# Fitting a minibinder to an Enterobacter DUF2441 protein

A leucine flanked by two arginines on a helix marked the binding site on the target, a DUF2441 domain-containing protein from the Enterobacter cloacae complex. Nearby strands offered backbone groups for hydrogen bonding.

Target sequence: MTTYYTVDRLGECRTGLEFTYQMLGIQISGTSEIFNVPVSRHGLRYVPMDVRNNNAMIEGIFEMVRAQHFPEKPTRFCCMFACESLEALNRCEQAMQQTSIRNIYSVEYAGAVHRGDMSLLASDGSLYEVQSRAMAYWMGETKDLYPDYVPRWEILIPLPVQLGELLL

Starting 71-residue minibinder: GYEIEYLTEKEIEEGIEKIKERHPELSEEELQEVRDLARKYPKEEAEILIETILKVADKENVENVINLFKQ

The binder's helices 3 and 4 covered that leucine, target L44, while glutamates on helix 3 paired with target R41 and R45. All structures and binding outcomes were computed, not measured.

## Step 1: E44D/N61Y/N64D/F69E

Taken together, these mutations were predicted to disfavor binding strongly, and the starting design stayed. The shorter binder D44 lost the salt bridge to target R45. Binder D64, lacking an amide donor, lost the hydrogen bond to the target's M23 backbone. New links from binder Y61 and E69 to target N36 and R41 apparently could not compensate.

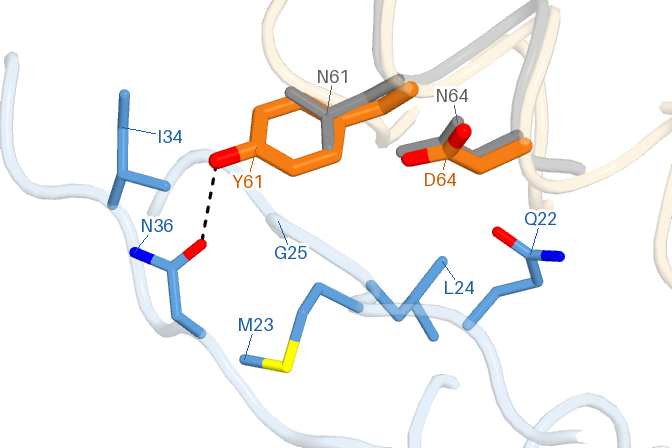
N61Y/N64D near target Q22, M23 and N36, with old side chains gray, new ones orange and target residues blue. Dashes in these pictures mark polar contacts in a single prediction; the text goes by what most predictions agree on, which may be fewer bonds.

## Step 2: Y41R/E44D/K55Q/Q71D

With these mutations, the modelled complex seemed much more loosely bound. Both acidic links to target R45 disappeared. The binder's new arginine paired with target E12 but lay near target R41, probably repelling it. Binder Q55 preserved the lysine's contacts.

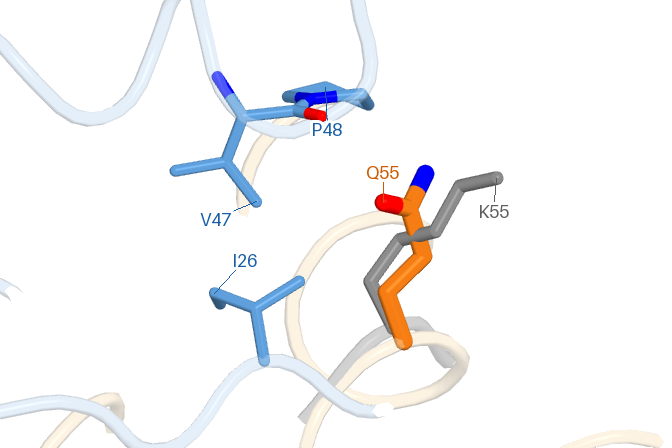
K55Q beside target I26, V47 and P48.

## Step 3: L54M/K55H/F69Y/Q71I

This variant was predicted to engage the target more strongly than the start and became the best design so far. Binder I71 exchanged a hydrogen bond to the target's T20 backbone for packing against target E12 and L17, a plausible source of the gain. Binder H55 and Y69 retained their predecessors' contacts, and M54 had no lasting partner.

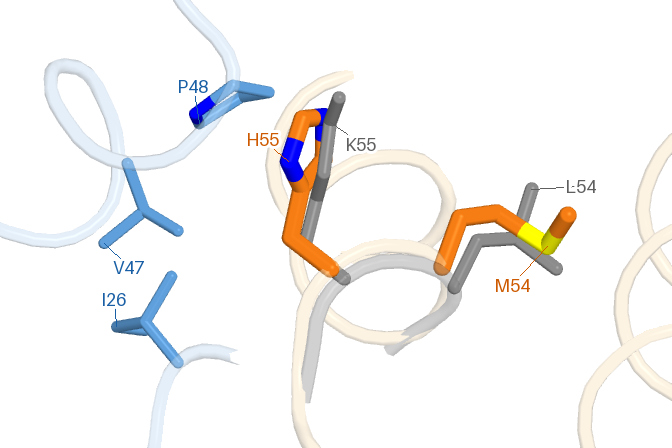
K55H/L54M with target I26, V47 and P48.

## Step 4: Y41L/E51F/N67F/Y69M

The computed effect was strongly unfavorable, and the set was dropped. Without tyrosine's ring and hydroxyl, binder L41 touched target L10 but no longer E12 or R41. Binder M69 traded packing against target R41 for a backbone hydrogen bond, so that arginine lost both aromatic neighbors.

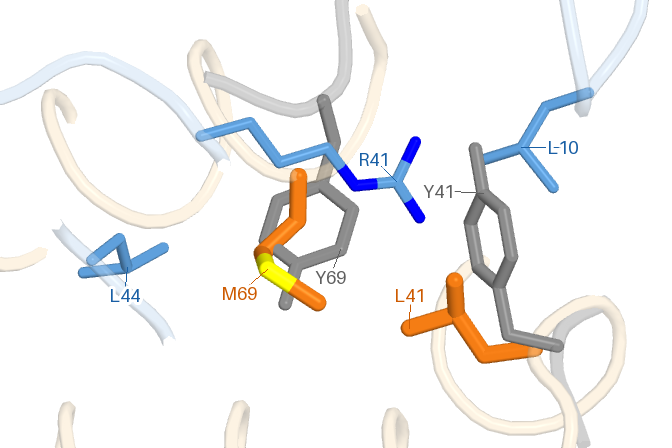
Y41L/Y69M near target L10, R41 and L44, with the old binder laid onto the new pose.

## Step 5: R22Y/E51I/N61E/I71V

Predictions made this binder likely much looser than the best design so far. The smaller binder V71 reached target L17 but not E12, and binder L68 slipped off target R41. Binder I51 and E61 kept the earlier contacts, leaving the size of the loss poorly explained.

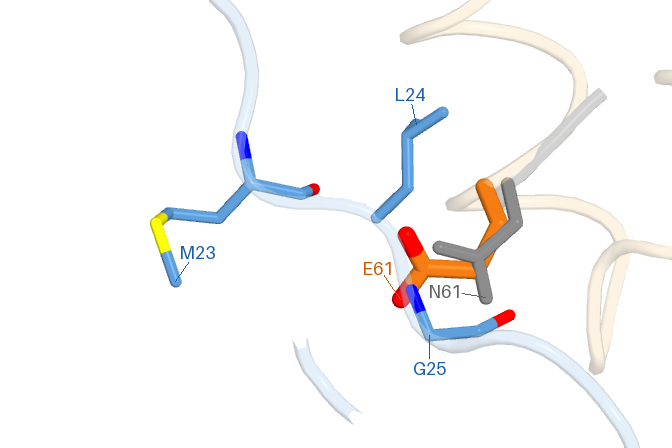
N61E beside target M23, L24 and G25.

## Step 6: Y2R/R22K/V56T/L68W

As a group, these mutations appeared in the model to disfavor binding heavily. Binder W68 reached target L24 and V39, and binder R2 found target Q98. However, the pose shifted, and binder I48 left target L44. The bulky indole may have displaced the surrounding interface.

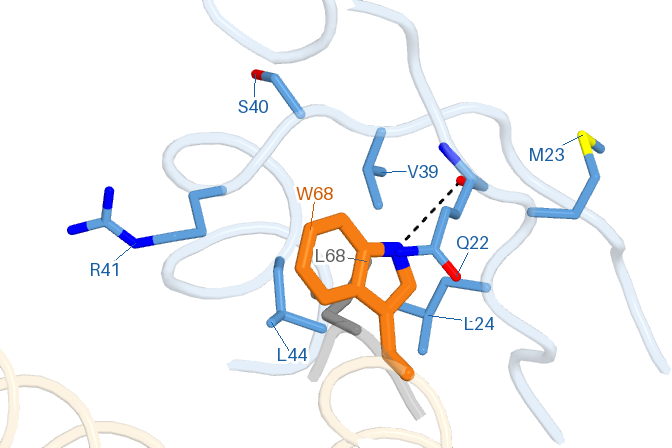
L68W among target Q22, L24, V39 and L44, with the old binder laid onto the new pose.

## Step 7: I12V/E30V/T52A/E63L

With this set, the predicted complex seemed more tightly bound, and all four mutations were carried forward. Only binder position 52, on helix 3, steadily touched the target. Alanine there replaced a hydrogen bond to the target's L44 backbone with packing against that residue, perhaps seating the helix better. Binder R22 also gained a hydrogen bond to target Q27.

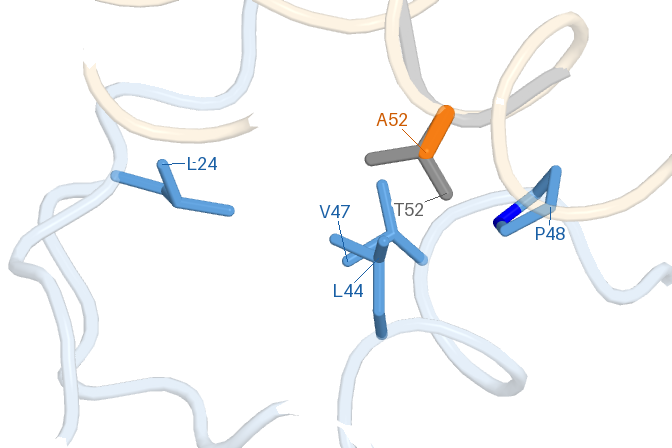
T52A beside target L24, L44 and V47.

## Step 8: R22H/E47N/A52T/I71Q

This variant was expected to engage the target less strongly than the best design so far. Binder T52 and Q71 recovered their hydrogen bonds to the target backbone but gave up packing on target L44, E12 and L17. Binder H22 lost the bond to target Q27, so the cost could not be assigned to one mutation.

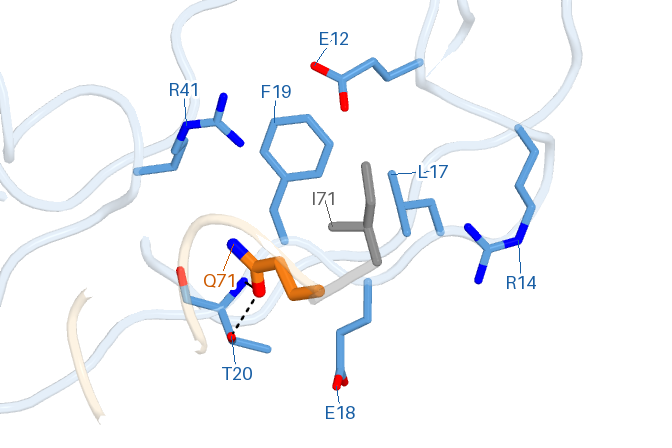
I71Q near target E12, L17 and T20.

## Step 9: Y41S/E51T/L68M/Y69D

The predicted effect on binding was very unfavorable. No reliable pose emerged, so the new contacts were unknown. Replacing both interface tyrosines with small polar residues plausibly stripped the packing around target R41.

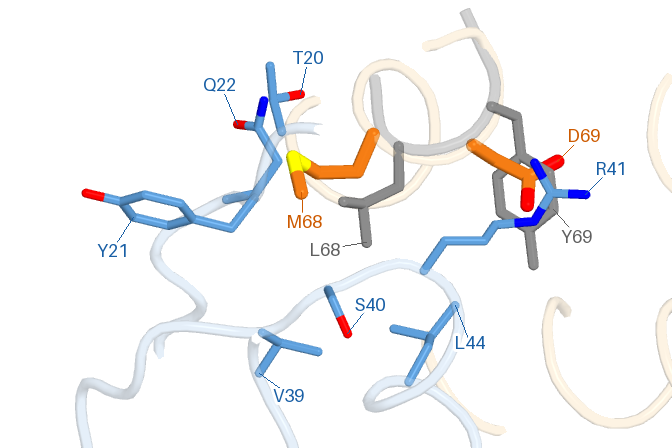
L68M/Y69D near target Y21, R41 and L44, with the variant laid onto the earlier pose.

## Step 10: A57S/N67H/L68M/Y69I

By prediction, this binder was likely far looser than the best design so far. Binder S57, H67 and M68 kept the same partners, but binder I69 and Y41 no longer lay against target R41. As in step 4, losing aromatic cover over that flat guanidinium group may have mattered.

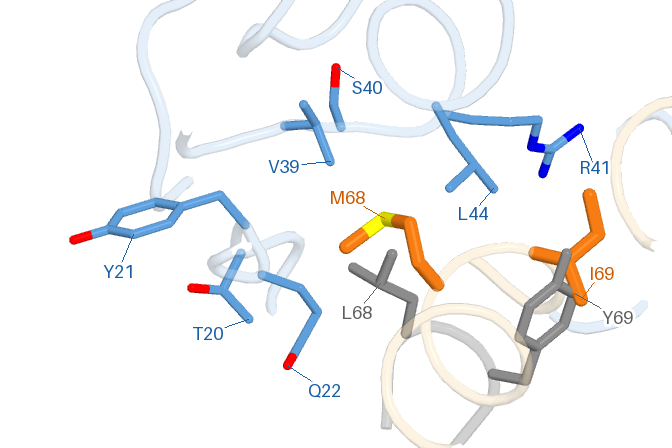
L68M/Y69I beside target Q22, R41 and L44.

## Step 11: Y41R/E45R/V65I/I71L

Together, these mutations were computed to disfavor binding sharply, and the binder could not be placed with confidence. Binder E45 had paired with target R45. Reversing its charge while adding another arginine nearby probably brought repulsion from target R41 and R45.

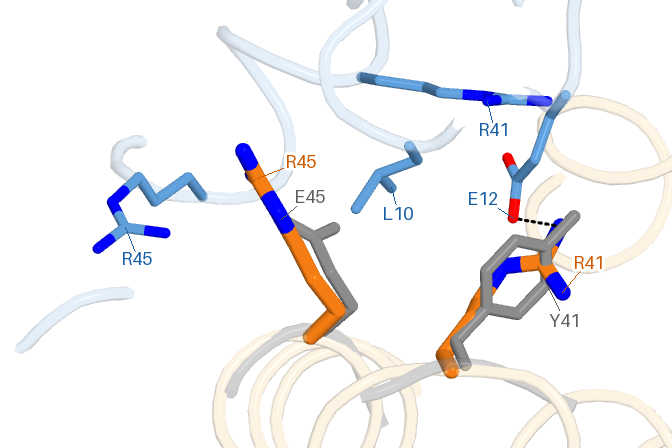
Y41R/E45R with target E12, R41 and R45.

## Step 12: R22K/H55N/N64Q/I71V

With these mutations, the modelled complex seemed far more loosely held. Binder K22 and N55 both lost hydrogen bonds to target Q27, and binder Q64 lost the one to the target's M23 backbone. Similar chemistry apparently could not replace the original reach and geometry.

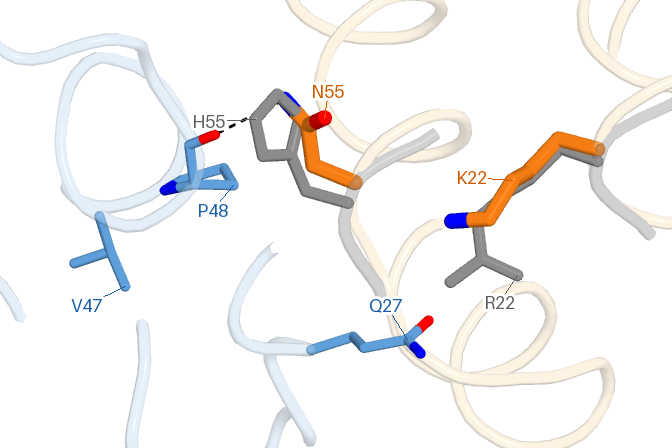
H55N/R22K near target Q27, V47 and P48.

## Step 13: R22F/I48R/L68I/I71A

This variant was predicted to engage the target much less strongly than the best design so far, and gave no dependable pose. Binder I48 had rested against target L44 and R45, where arginine would probably meet repulsion. Reshaping binder L68 and shortening I71 may also have cost packing.

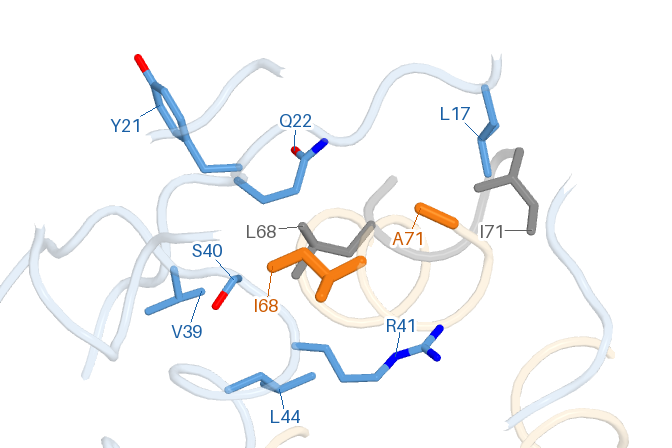
L68I/I71A with target L17, Y21 and L44.

## Step 14: E44A/I48V/A52S/N64V

The modelled effect was strongly unfavorable. Binder A44 could not form the salt bridge to target R45, and the shorter binder V48 no longer reached target L44. Binder V64 gained packing on target L24 but surrendered the hydrogen bond to the M23 backbone.

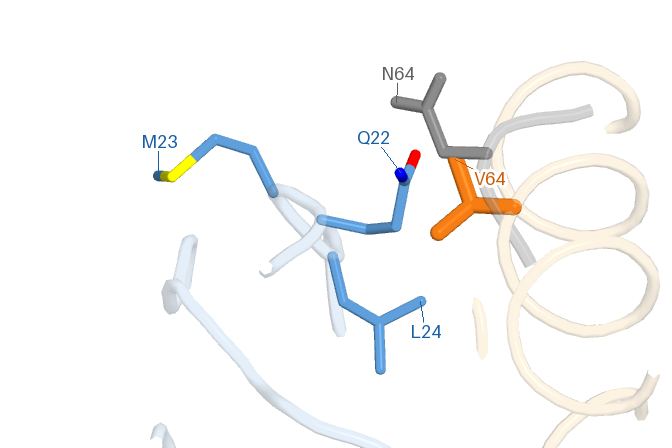
N64V beside target Q22, M23 and L24.

## Step 15: A57P/N61L/N67G/Y69M

This binder was expected to be much looser than the best design so far, and its pose was uncertain. Binder A57 and N61 had both hydrogen-bonded to the target's G25 backbone. Proline lacks a backbone NH and leucine a polar side chain, so both links may have failed.

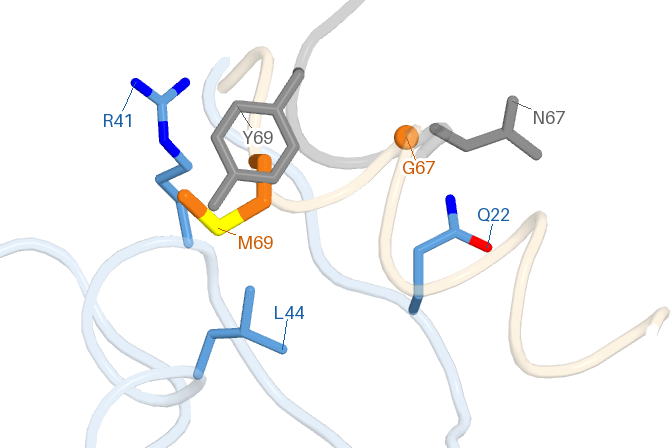
Y69M/N67G near target Q22, R41 and L44, with the variant laid onto the earlier pose.

## Step 16: E45K/A52W/A57L/N64S

Taken as a set, these mutations were predicted to disfavor binding severely. Without a trustworthy pose, the reasons remained tentative. Binder K45 would bring positive charge toward target R45, and binder W52 would probably crowd the space alanine had occupied against target L44 and V47.

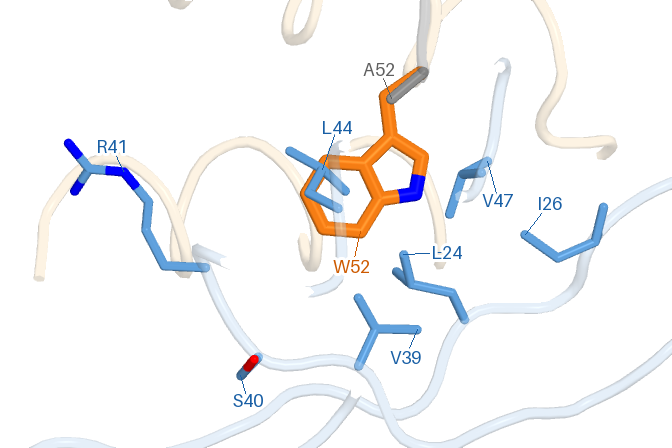
A52W among target L24, L44 and V47, with the variant laid onto the earlier pose.

## Step 17: R22H/H23L/A52T/I71Q

With these mutations, the computed complex seemed more loosely bound. As in step 8, binder T52 and Q71 traded packing for hydrogen bonds to target L44 and T20, while binder H22 only grazed target Q27. The repeat implicated the three shared mutations without separating them.

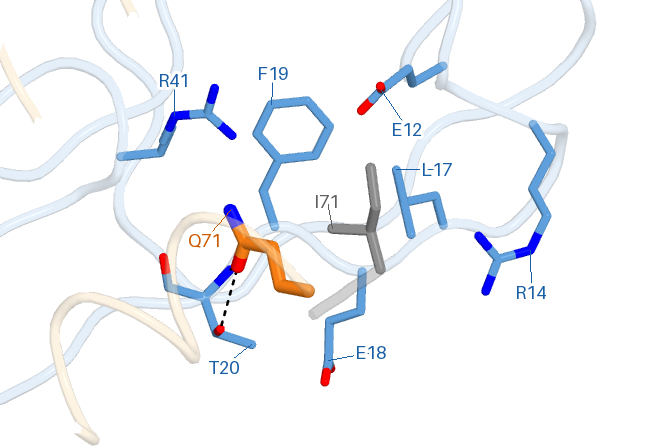
I71Q beside target E12, L17 and T20.

## Step 18: Y41L/A57P/N64H/Y69R

In the prediction, this variant engaged the target far less strongly than the best design so far. Binder R69 paired with target E12 but approached the like charge of target R41. Binder L41, P57 and H64 lost hydrogen bonds to target E12, G25 and M23, respectively.

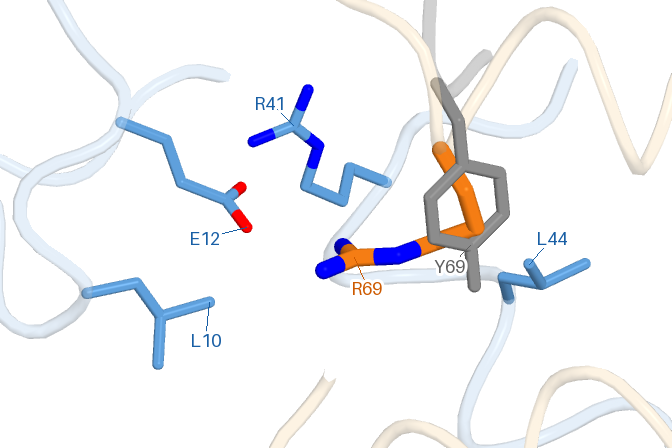
Y69R near target E12, R41 and L44.

## Step 19: K40R/A46S/L49I/K70R

The predicted effect was favorable, and the set was kept. On helix 2, binder R40 formed a salt bridge with target E12, which lysine had only brushed. The other three positions made no persistent target contact. Binder V56 also settled against target L24, although some packing elsewhere was lost. The bridge plausibly helped, but binder K40 had made it in several rejected variants too.

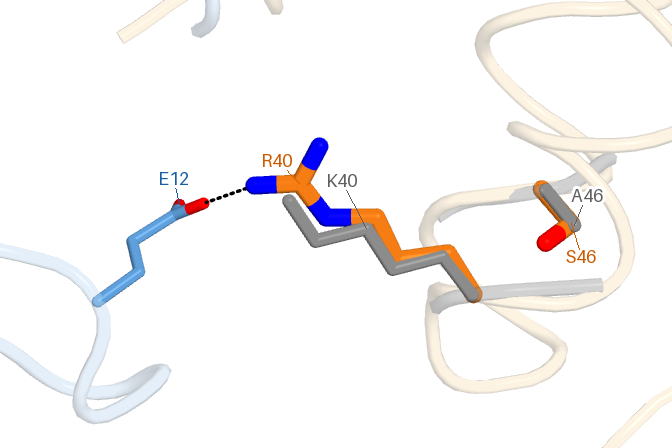
K40R/A46S with target E12.

## What the target wanted from a binder

The best design overall combined steps 3, 7 and 19 and was predicted to bind far better than the start.

Final sequence: GYEIEYLTEKEVEEGIEKIKERHPELSEEVLQEVRDLARRYPKEESEIIIEAIMHVADKENVLNVINLYRI

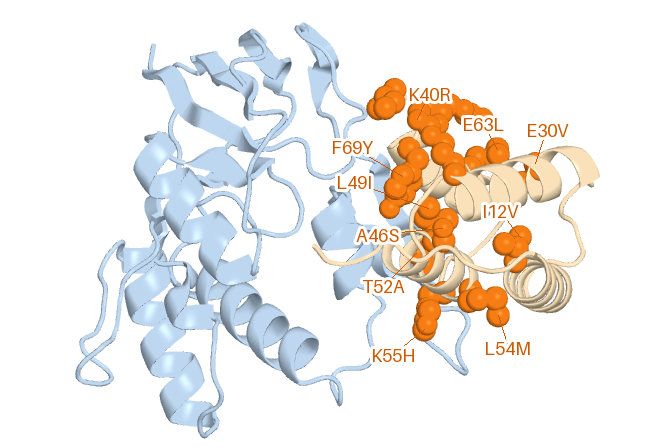
The final complex, with the target pale blue, the binder pale orange and side chains that differ from the start as orange spheres.

Because mutations came in groups, each positional preference remained an inference. The predictions favored a nonpolar cluster around target L44, built from binder I48, a small A52, V65 and L68, with binder I71 extending to target L17. They favored aromatic rings at binder positions 41 and 69, near target E12 and R41, and glutamates at 44 and 45, near target R45. Along the target strand from M23 to Q27, they favored hydrogen bonds from binder asparagines 61 and 64 and from the backbones of H55 and A57.

Arginine suited binder position 40, where it reached target E12 without approaching target R41. The predictions went against sets carrying positive charge at binder positions 41, 45, 48 or 69, tryptophan at 52 or 68, proline at 57, or shorter side chains at 44, 48 or 71.